Mutating a nanobody against a helix-turn-helix XRE-family like protein

The starting design is a 116-residue nanobody (VHH) that does not settle into any reliably predicted position on its target, a helix-turn-helix XRE-family like protein. All structures and outcomes here are computed from models of the interface rather than measured.

Target sequence: MDQMDSIAVRIRIAMARENVSARELATRTNLSESTIYKASKEENDEKTSLKTIRLLADALNVSAKWLACLE

Starting design: EVQLVESGGGLVQAGGSLRLFCAASGFLSSDNVGAWLRQAPGKRREWVALINQFGNTDYADSVKDRFTISRDNAKNTVSLQMNSLKPEDTAIYFCARRLADGPGLWGQGTQVTVSS

Backbone model:
């Protein structure tokens, strides 16, 4: 099956599944809301660090590998 | 294997309306997030709308107040009502259904063309 989504889309989907806002996610991860907004935009997929991906994945209860589009 | 099938696309005049449907080809638990994405020729794919398992929705700024995503858990469908369509909405629209950390499902897409 072709991969037709992106890191940014998966972040938005995981936030929706967990029913959490960017503000709540910032609290859970100790990231800024600005960092979270940037990571949820597809033009920034190549700029989202592995550290940021791991923090978001842990807070959103998904695997980092899935969030990074590696599965 | 469950696959998603989009329908309802077509050609419509600017200012018109269209409703897209997303159906699963088999059993799919209702605890998924439903989403619509779109991709115009030569452009990046962008998300359009999503609806979580509780019915809470979110929209891209470009479609807010014009598009409405909804779900029918009895029929296991997600739909997208598109009003006040603009030529800029012309794209292939893709449906996605995602369980949390499970494999995602998406369809092959349906073409929407808005003429001026």
């Amino acid at each position: 099956m072709d991969q037709m989504d992106s890191i940014a889309v998966r972040i938005r989907i995981a936030m929706a599944r967990e029913n959490v806002s960017a503000r709540e996610l910032a609290t859970r991860t100790n990231l800024s809301e600005s960092t979270i907004y940037k990571a949820s935009k597809e033009e920034n997929d190549e700029k989202t660090s592995l550290k940021t991906i791991r923090l978001l994945a842990d807070a959103l209860n998904v695997s980092a590998k899935w969030l990074a589009c590696l599965e | 294997e469950v696959q998603l099938v989009e329908s309802g696309g077509g050609l419509v005049q600017a200012g018109g309306s269209l409703r897209l449907f997303c159906a699963a080809s088999g059993f799919l638990s209702s605890d998924n997030v439903g989403a619509w994405l779109r991709q115009a020729p030569g452009k990046r794919r962008e998300w359009v709308a999503l609806i979580n398992q509780f019915g809470n929705t979110d929209y891209a700024d470009s479609v807010k107040d014009r598009f409405t995503i909804s779900r029918d858990n009895a029929k296991n469908t997600v739909s997208l009502q598109m009003n006040s369509l603009k030529p800029e909405d012309t794209a292939i629209y893709f449906c996605a259904r995602r369980l949390a950390d499970g494999p995602g499902l998406w369809g092959q897409g349906t073409q929407v063309t808005v003429s001026s």

Residues are numbered sequentially along each chain, not by an antibody scheme. Every mutation is in the binder, and each step is made on the running best and compared with it.

Step 1. In this model, p.Asp31Gly/p.Gln53Ala appears to leave the binder worse at binding the target. The mutations remove an acid from CDR1 and an amide from CDR2. Neither version has a dependable placement, so contacts cannot explain the decline. The starting design stays.

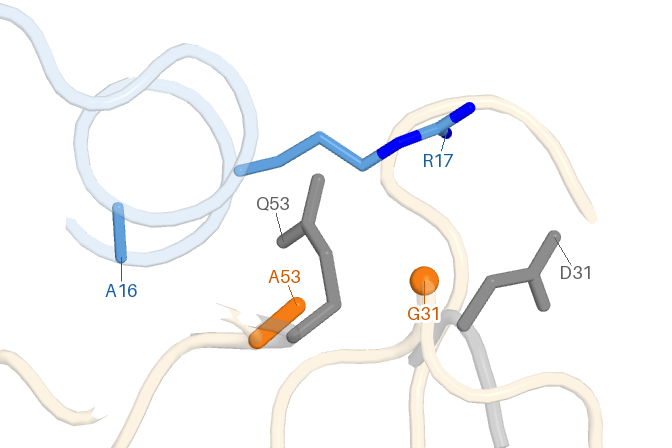
Close-up of p.Gln53Ala/p.Asp31Gly with target Ala16 and Arg17, showing old side chains in gray, new ones in orange and target residues in blue. In every panel, a dashed line is a polar contact in that particular model; a bond that most other predictions lack is treated as absent in the text.

Step 2. After p.Gln53Glu/p.Ala100Glu, predicted binding deteriorates. CDR2 and CDR3 each gain a negative charge, but the placement remains uncertain and neither glutamate can be assigned a partner. Both are dropped.

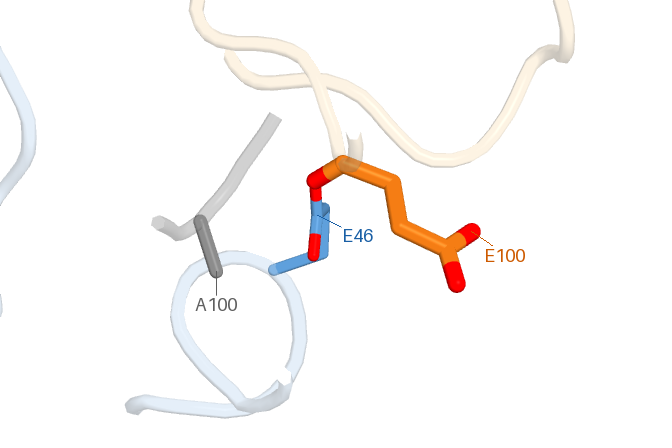
Close-up of p.Ala100Glu with target Glu46, the old binder laid onto the new pose.

Step 3. The mutant p.Asp31Leu/p.Gln53Gly/p.Arg98Gly is classed by the prediction as affinity-reducing. CDR1 trades an acid for a hydrophobic group, while CDR2 and CDR3 each lose a long polar side chain. No convincing binding mode emerges, and the starting design is kept.

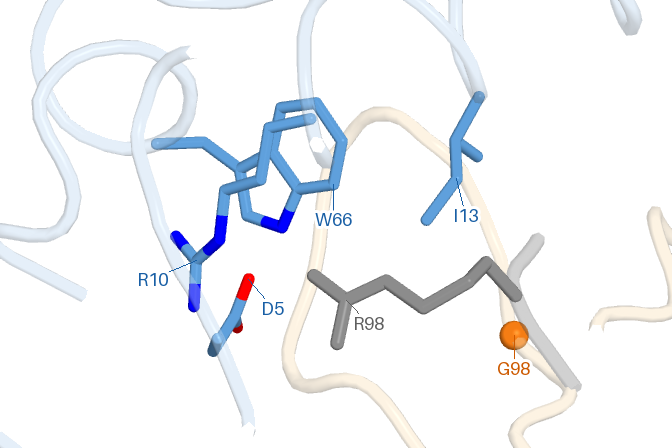
Close-up of p.Arg98Gly with target Asp5, Arg10, Ile13 and Trp66.

Step 4. Once p.Asp31Tyr/p.Gly102Ile is made, the binder is expected to grip the target more loosely than the running best does. Aromatic bulk in CDR1 and aliphatic bulk in CDR3 still leave no trustworthy contacts to interpret. The pair is set aside.

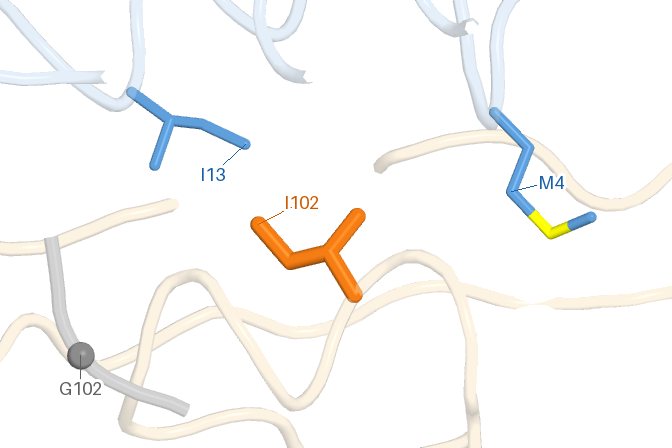
Close-up of p.Gly102Ile with target Met4 and Ile13, the old binder laid onto the new pose.

Step 5. For the modelled complex, p.Leu50Met/p.Arg98Tyr is an affinity-enhancing change. The binder now takes up a definite position. Met50 in CDR2 lies against target Arg12 and Ile13, and Tyr98 in CDR3 meets the same isoleucine while hydrogen bonding to target Asp5. Tyrosine plausibly suits this arginine-rich helix better than another arginine, since it covers nonpolar surface and reaches the acid without adding positive charge. The two contributions cannot be separated, and both mutations are carried forward.

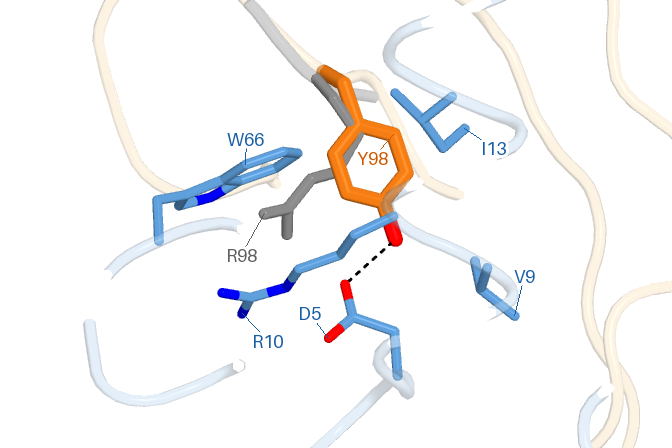
Close-up of p.Arg98Tyr with target Asp5, Val9, Arg10, Ile13 and Trp66.

Step 6. In this model, p.Ala35Val/p.Phe54Tyr/p.Gly102Val appears to make the binder better at binding the target. In CDR1, Val35 rests against target Ile13, which alanine only grazes. Tyr54 in CDR2 leans on target Asn19 as phenylalanine does, and Val102 in CDR3 remains at the edge of target Trp66. Fuller cover of the isoleucine is the visible difference, though it need not be the cause. All three join the running best.

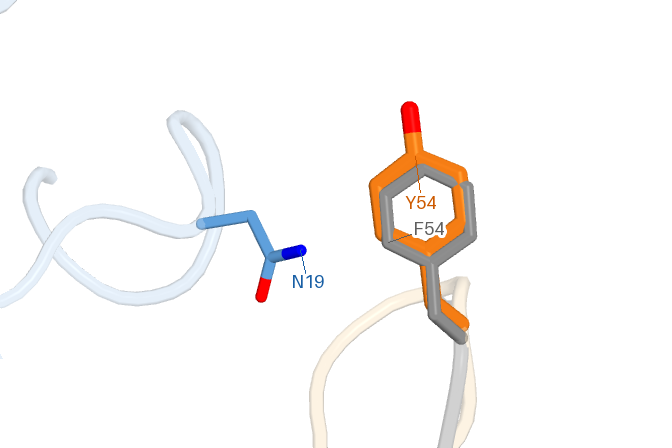
Close-up of p.Phe54Tyr with target Asn19.

Step 7. After p.Asp58Gln/p.Ala100Val/p.Val102Glu, computed binding improves. Position 58 in CDR2 gives up a salt bridge with target Arg12 and sits against target Ala16. In CDR3, Val100 turns a glancing contact with target Arg17 into proper packing, and Glu102 makes a backbone hydrogen bond to target Trp66, which need not depend on its charge. Elsewhere, binder Arg44 reaches target Glu43, and binder Arg45 bonds to the backbone of target Met4. Binder Met50 gains target Ala16 as binder Val33 and Asn52 release it, and binder Trp47 leaves target Val9. The gains seem to outweigh the lost ion pair, and all three mutations are kept.

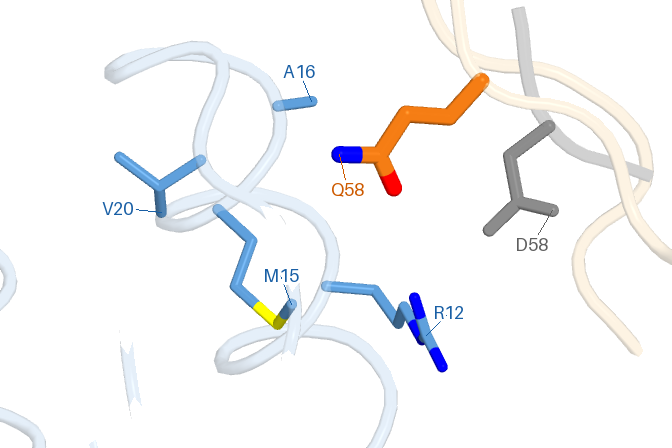
Close-up of p.Asp58Gln with target Arg12, Met15, Ala16 and Val20.

Step 8. For the mutant p.Asn32Tyr/p.Leu99Pro/p.Gly104Ala, the predicted classification is affinity-reducing. Positions 32 in CDR1 and 104 in CDR3 have no lasting target contact before or after. Pro99 in CDR3 makes a backbone hydrogen bond to target Arg17, which leucine only brushes, but binder Asp31 loses its own backbone bond to that residue. Binder Val33 and Asn52 take target Ala16 back from Met50, Asn52 bonds to target Asn19, and binder Arg44 leaves target Glu43. This mixed exchange points to no clear cause. The running best is unchanged.

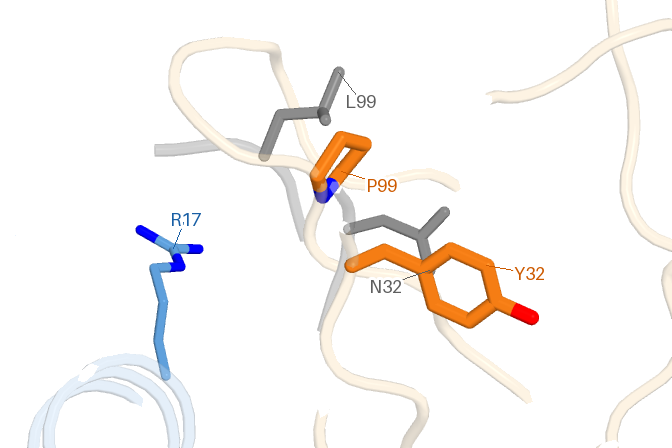
Close-up of p.Leu99Pro/p.Asn32Tyr with target Arg17.

Step 9. With p.Val33Tyr/p.Tyr98Val/p.Asp101Val, the binder is predicted to grip the target far more loosely than the running best does. Beforehand, Val33 in CDR1 lies against target Ile13 and Arg17, Tyr98 engages target Asp5, Ile13 and Arg17, and Asp101 in CDR3 holds target Val62 and Ser63. Afterwards, the binder cannot be placed reliably. A ring may be too large at position 33, and valine at 98 has neither the reach nor the hydroxyl of tyrosine, but any of the three could contribute. None is kept.

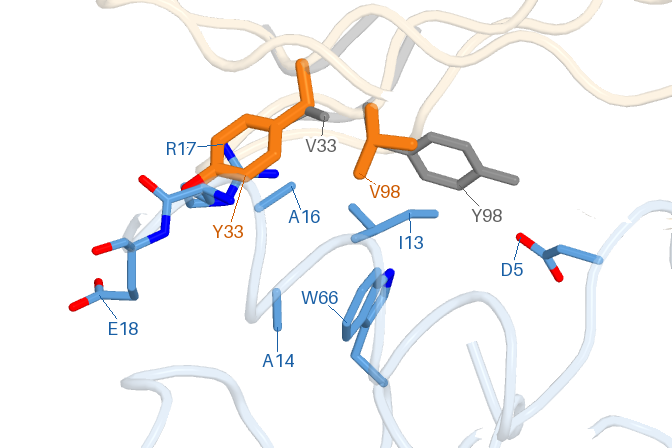
Close-up of p.Tyr98Val/p.Val33Tyr with target Asp5, Ile13, Ala16, Arg17 and Trp66 among the residues drawn, the variant laid onto the earlier design's pose.

Step 10. In the modelled complex, p.Leu99Pro/p.Gly104Ala is a strongly affinity-reducing change. Pro99 skims target Arg17 much as leucine does, and Ala104 finds no steady partner. The losses lie elsewhere: binder Asn52 gives up its packing and hydrogen bond with target Arg17, and binder Arg44 leaves target Glu43. Both mutations restrict the backbone, so an altered CDR3 shape may be responsible. Step 8 differs only by Tyr32, which seems to soften the penalty. The variant is dropped.

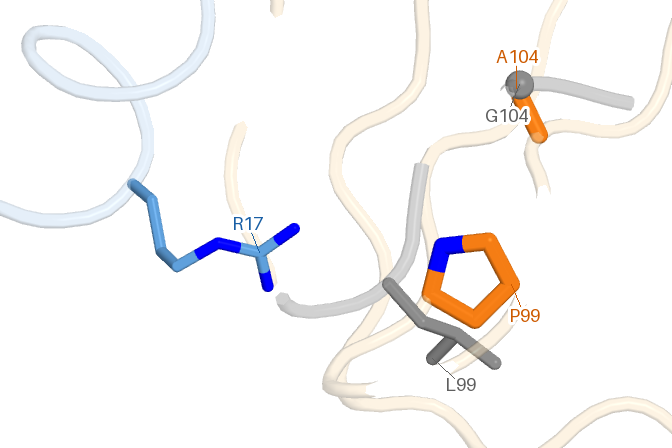
Close-up of p.Leu99Pro/p.Gly104Ala with target Arg17.

Step 11. In this model, p.Val35Ala/p.Leu99Pro appears to leave the binder better at binding the target. The mutated sites explain little, since the restored Ala35 only grazes target Ile13 and Pro99 stays at the fringe of target Arg17. However, binder Arg45 gains a salt bridge with target Glu42, and binder Tyr98 and Trp106 close onto target Val9, while binder Asp101 lets go of target Val62 and Ser63. The contrast with step 10 suggests that Ala104 is the burden there, or that proline needs the smaller residue at 35. This becomes the running best.

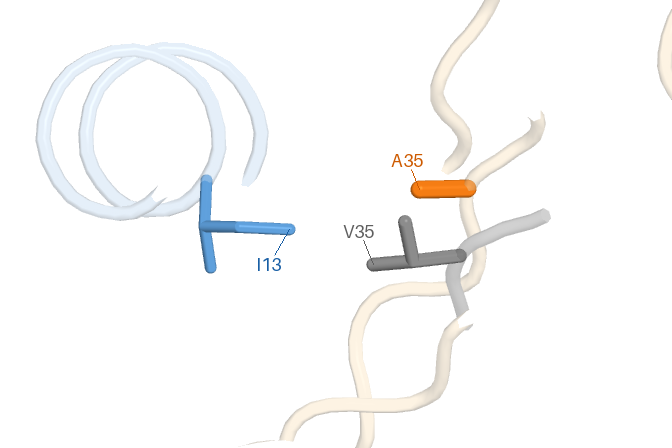
Close-up of p.Val35Ala with target Ile13.

Step 12. After p.Asp31Leu/p.Pro99Ile, predicted binding deteriorates sharply. Both old residues lightly touch target Arg17, whereas Leu31 has no steady partner and Ile99 merely brushes target Trp66. Binder Leu37, Arg45 and Trp47 pick up target Met4, Gln3 and Val9, respectively. Against that, binder Arg44 loses packing with target Glu43, Arg45 its bond to the target Met4 backbone, and Met50 its hold on target Arg12. The new hydrophobic groups seem to bury little while unsettling the interface, and neither is kept.

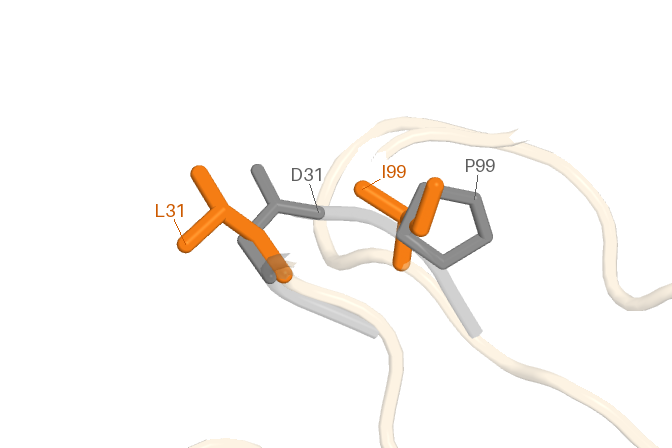
Close-up of p.Pro99Ile/p.Asp31Leu, with no target residue near enough to be drawn.

Step 13. The mutant p.Met50Leu/p.Tyr98Phe/p.Gly104Ala is computed to be strongly affinity-reducing. Leu50 keeps target Arg12 and Ala16 but no longer reaches target Ile13. Phe98 retains target Val9, Ile13 and the backbone bond to Arg17, yet loses target Trp66 and Asp5, including the hydrogen bond to the acid. Position 104 loses faint contacts with target Asp2 and Asp5. Binder Asn52 also leaves target Arg17, and the salt bridge from binder Arg44 to target Glu43 breaks. The missing hydroxyl and the shorter reach of leucine are plausible causes, though neither is isolated. The running best stands.

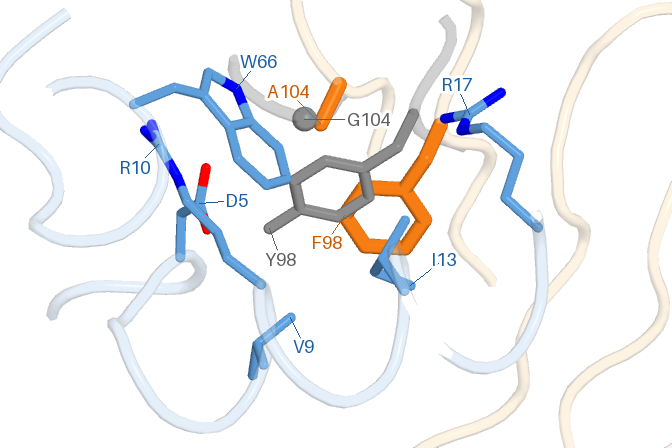
Close-up of p.Tyr98Phe/p.Gly104Ala with target Asp5, Val9, Arg10, Ile13, Arg17 and Trp66.

Step 14. Once p.Met50Leu/p.Tyr98Phe/p.Asp101Pro is made, the expected grip is much looser than that of the running best. Leu50 keeps only target Ala16, and Phe98 only target Val9 and Ile13. Pro101, like the aspartate, just skims target Trp66. Binder Val100 gains that tryptophan, but binder Asn52 and Gln58 lose their hydrogen bonds to the target backbone. A second large decline, this time with Gly104 intact, casts further suspicion on the shared Leu50 and Phe98. Nothing is carried forward.

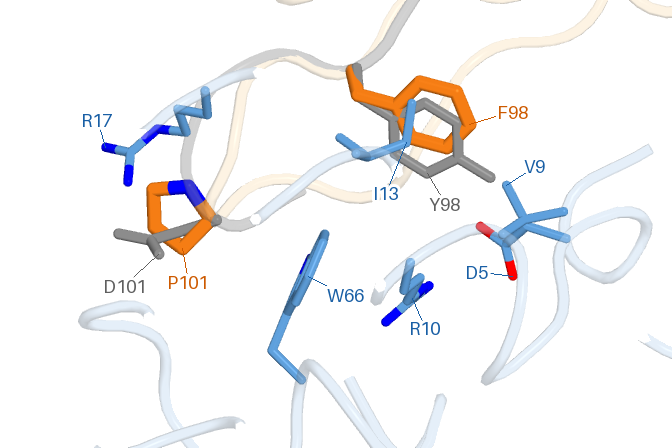
Close-up of p.Tyr98Phe/p.Asp101Pro with target Asp5, Val9, Arg10, Ile13, Arg17 and Trp66.

Step 15. For the predicted complex, p.Ala35Ser/p.Asn56Gly/p.Val100Ile is a heavily affinity-reducing change. Ser35 loses alanine's light touch on target Ile13, and Gly56 in CDR2 lacks the side chain that rests against target Asn19. Ile100, though larger than valine, makes less contact with target Arg17, which suggests that fit matters more than bulk. Binder Arg45 moves its backbone partner from target Met4 to Gln3, and binder Trp106 meets target Met1. Meanwhile binder Val33 leaves target Ile13, and binder Arg44 loses its salt bridge. The mutations are discarded.

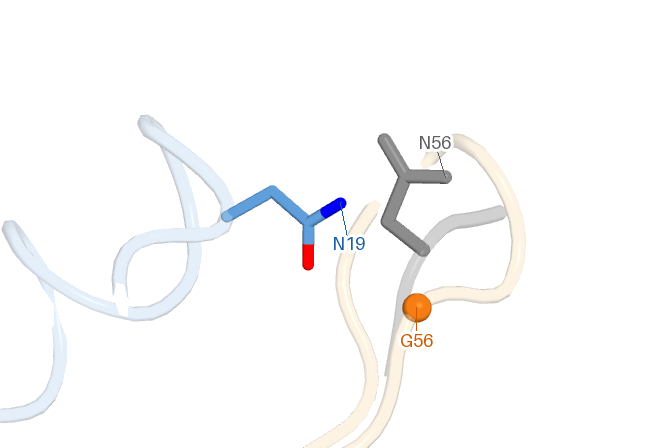
Close-up of p.Asn56Gly with target Asn19.

Step 16. In this model, p.Asn52Gly/p.Pro103Asn appears to leave the binder far worse at binding the target. Asn52 in CDR2 hydrogen bonds to the backbone of target Ala16 and Arg17, whereas glycine only grazes the alanine. In CDR3, Asn103 replaces proline's faint contacts with a hydrogen bond to target Arg10. The binder shifts, bringing its Val33 onto target Ala16 and its Trp47 onto target Val9 and Ile13, while its Arg44 leaves target Glu43 and its Arg45 loses the bond to target Met4. The new contacts apparently cannot replace the old ones, and the running best stays.

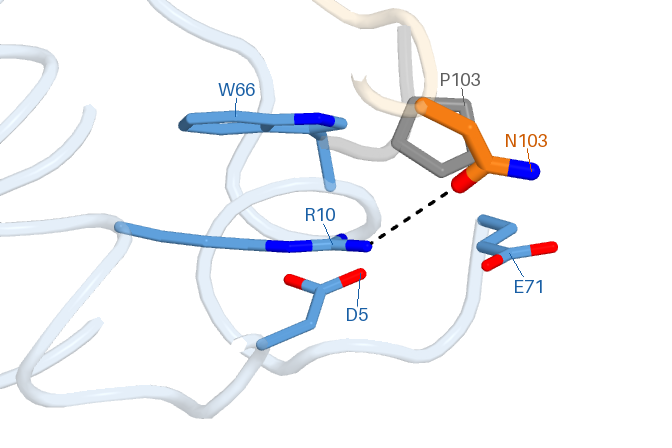
Close-up of p.Pro103Asn with target Asp5, Arg10, Trp66 and Glu71.

Step 17. After p.Tyr98Asn/p.Pro99Asn/p.Glu102Pro, modelled binding deteriorates greatly. No dependable placement remains. Asparagine at 98 probably cannot cover target Val9, Ile13 and Trp66 as the ring does. Moving the proline from 99 to 102 may also reshape CDR3 where it makes a backbone bond to target Trp66. All three are dropped.

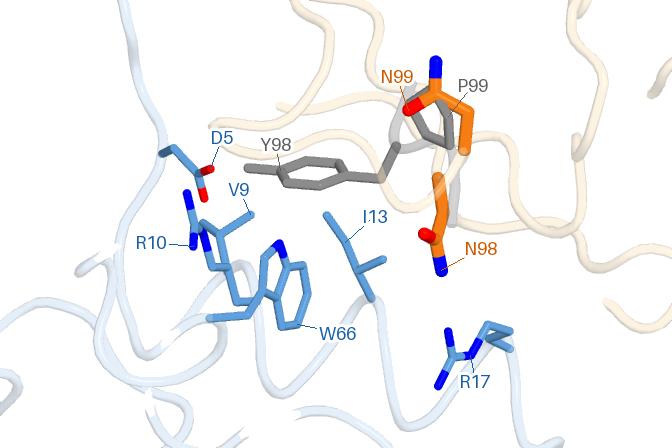
Close-up of p.Tyr98Asn/p.Pro99Asn with target Asp5, Val9, Arg10, Ile13, Arg17 and Trp66.

Step 18. The mutant p.Asn56Thr/p.Tyr98Thr is classed by the prediction as strongly affinity-reducing. The binding mode dissolves, leaving no reliable counterpart to binder Asn56 against target Asn19 or to the many contacts of binder Tyr98. Threonine has a hydroxyl, but is probably too short to reach target Asp5 and cover the neighbouring helix. Position 56 may share the blame, and neither mutation is kept.

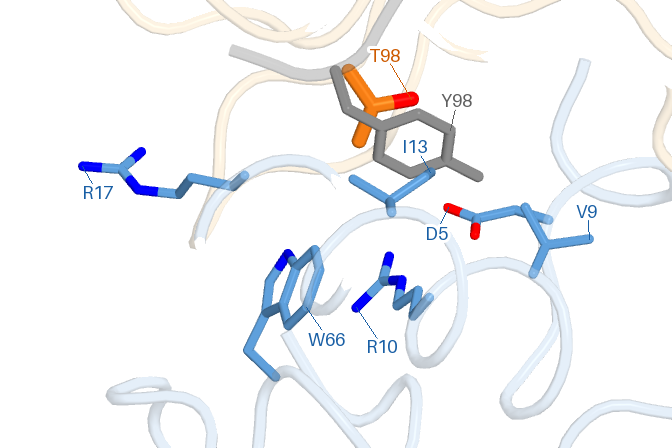
Close-up of p.Tyr98Thr with target Asp5, Val9, Arg10, Ile13, Arg17 and Trp66.

Step 19. With p.Asn52Gln/p.Val100Glu, the binder is expected to grip the target far more loosely than the running best does. Both old residues lie against target Arg17, and the variant has no well-defined position. An extra methylene at 52 may carry the amide past its backbone partners. Glutamate at 100 could in principle pair with the arginine, but nothing in the prediction supports this. The running best is retained.

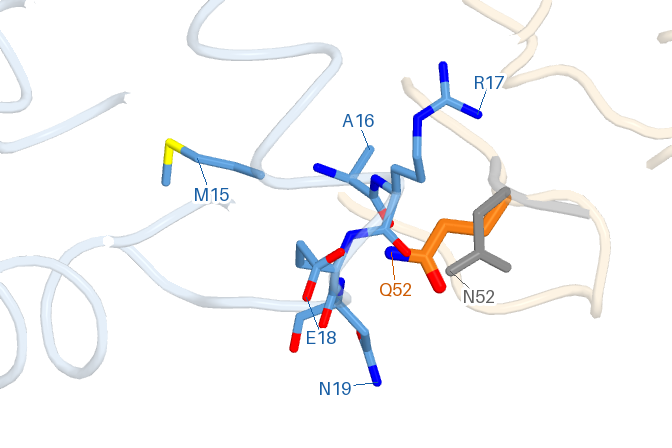
Close-up of p.Asn52Gln with target Met15, Ala16, Arg17, Glu18 and Asn19, the variant laid onto the earlier design's pose.

The best design overall comes from step 11 and differs from the start by p.Leu50Met/p.Phe54Tyr/p.Asp58Gln/p.Arg98Tyr/p.Leu99Pro/p.Ala100Val/p.Gly102Glu. It is predicted to bind far better than the starting design, with a confidently modelled interface.

Final design: EVQLVESGGGLVQAGGSLRLFCAASGFLSSDNVGAWLRQAPGKRREWVAMINQYGNTQYADSVKDRFTISRDNAKNTVSLQMNSLKPEDTAIYFCARYPVDEPGLWGQGTQVTVSS

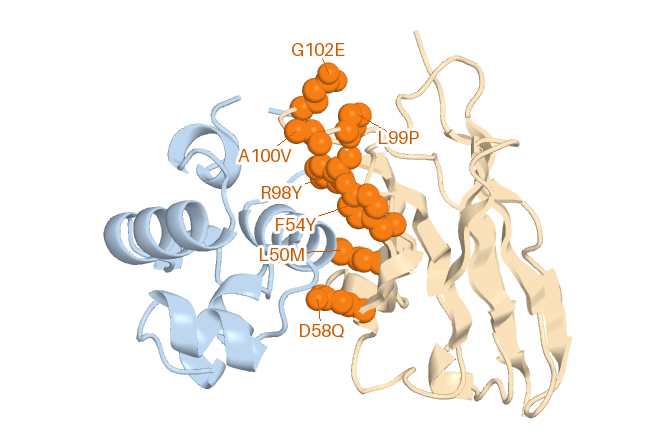
The whole final complex, with the target in pale blue, the binder in pale orange and the side chains that differ from the start as orange spheres.

The predictions favor a binder that covers the target helix face formed by Val9, Arg12, Ile13, Ala16 and Arg17, and adds polar contacts around it. At the centre, they favor tyrosine at binder position 98, with a ring for target Val9, Ile13 and Trp66 and a hydroxyl for target Asp5. A long, flexible methionine at 50 and compact valines at 33 and 100 complete the cover.

Where that helix ends, the favored CDR2 side chains are neutral amides. Binder Asn52 bonds to the backbone of target Ala16 and Arg17, binder Gln58 to that of target Met15 and Val20, and binder Asn56 rests against target Asn19. In CDR3, Glu102 adds a backbone bond to target Trp66. The binder's framework also takes part: its Arg44 and Arg45 pair with target Glu43 and Glu42, its Trp47 lies against target Arg12, and its Phe94 and Trp106 cover target Met4.

The predictions disfavor variants that replace binder Tyr98, return Met50 to leucine, change the length of Asn52, replace Asn56, enlarge Val33 or Val100, or put alanine in place of Gly104. Each of these comes with other mutations, so the warnings apply most firmly to the combinations tried. Binder Pro99 appears in both a predicted gain and a large predicted loss, so a residue that hardly meets the target is best judged together with the rest of the design.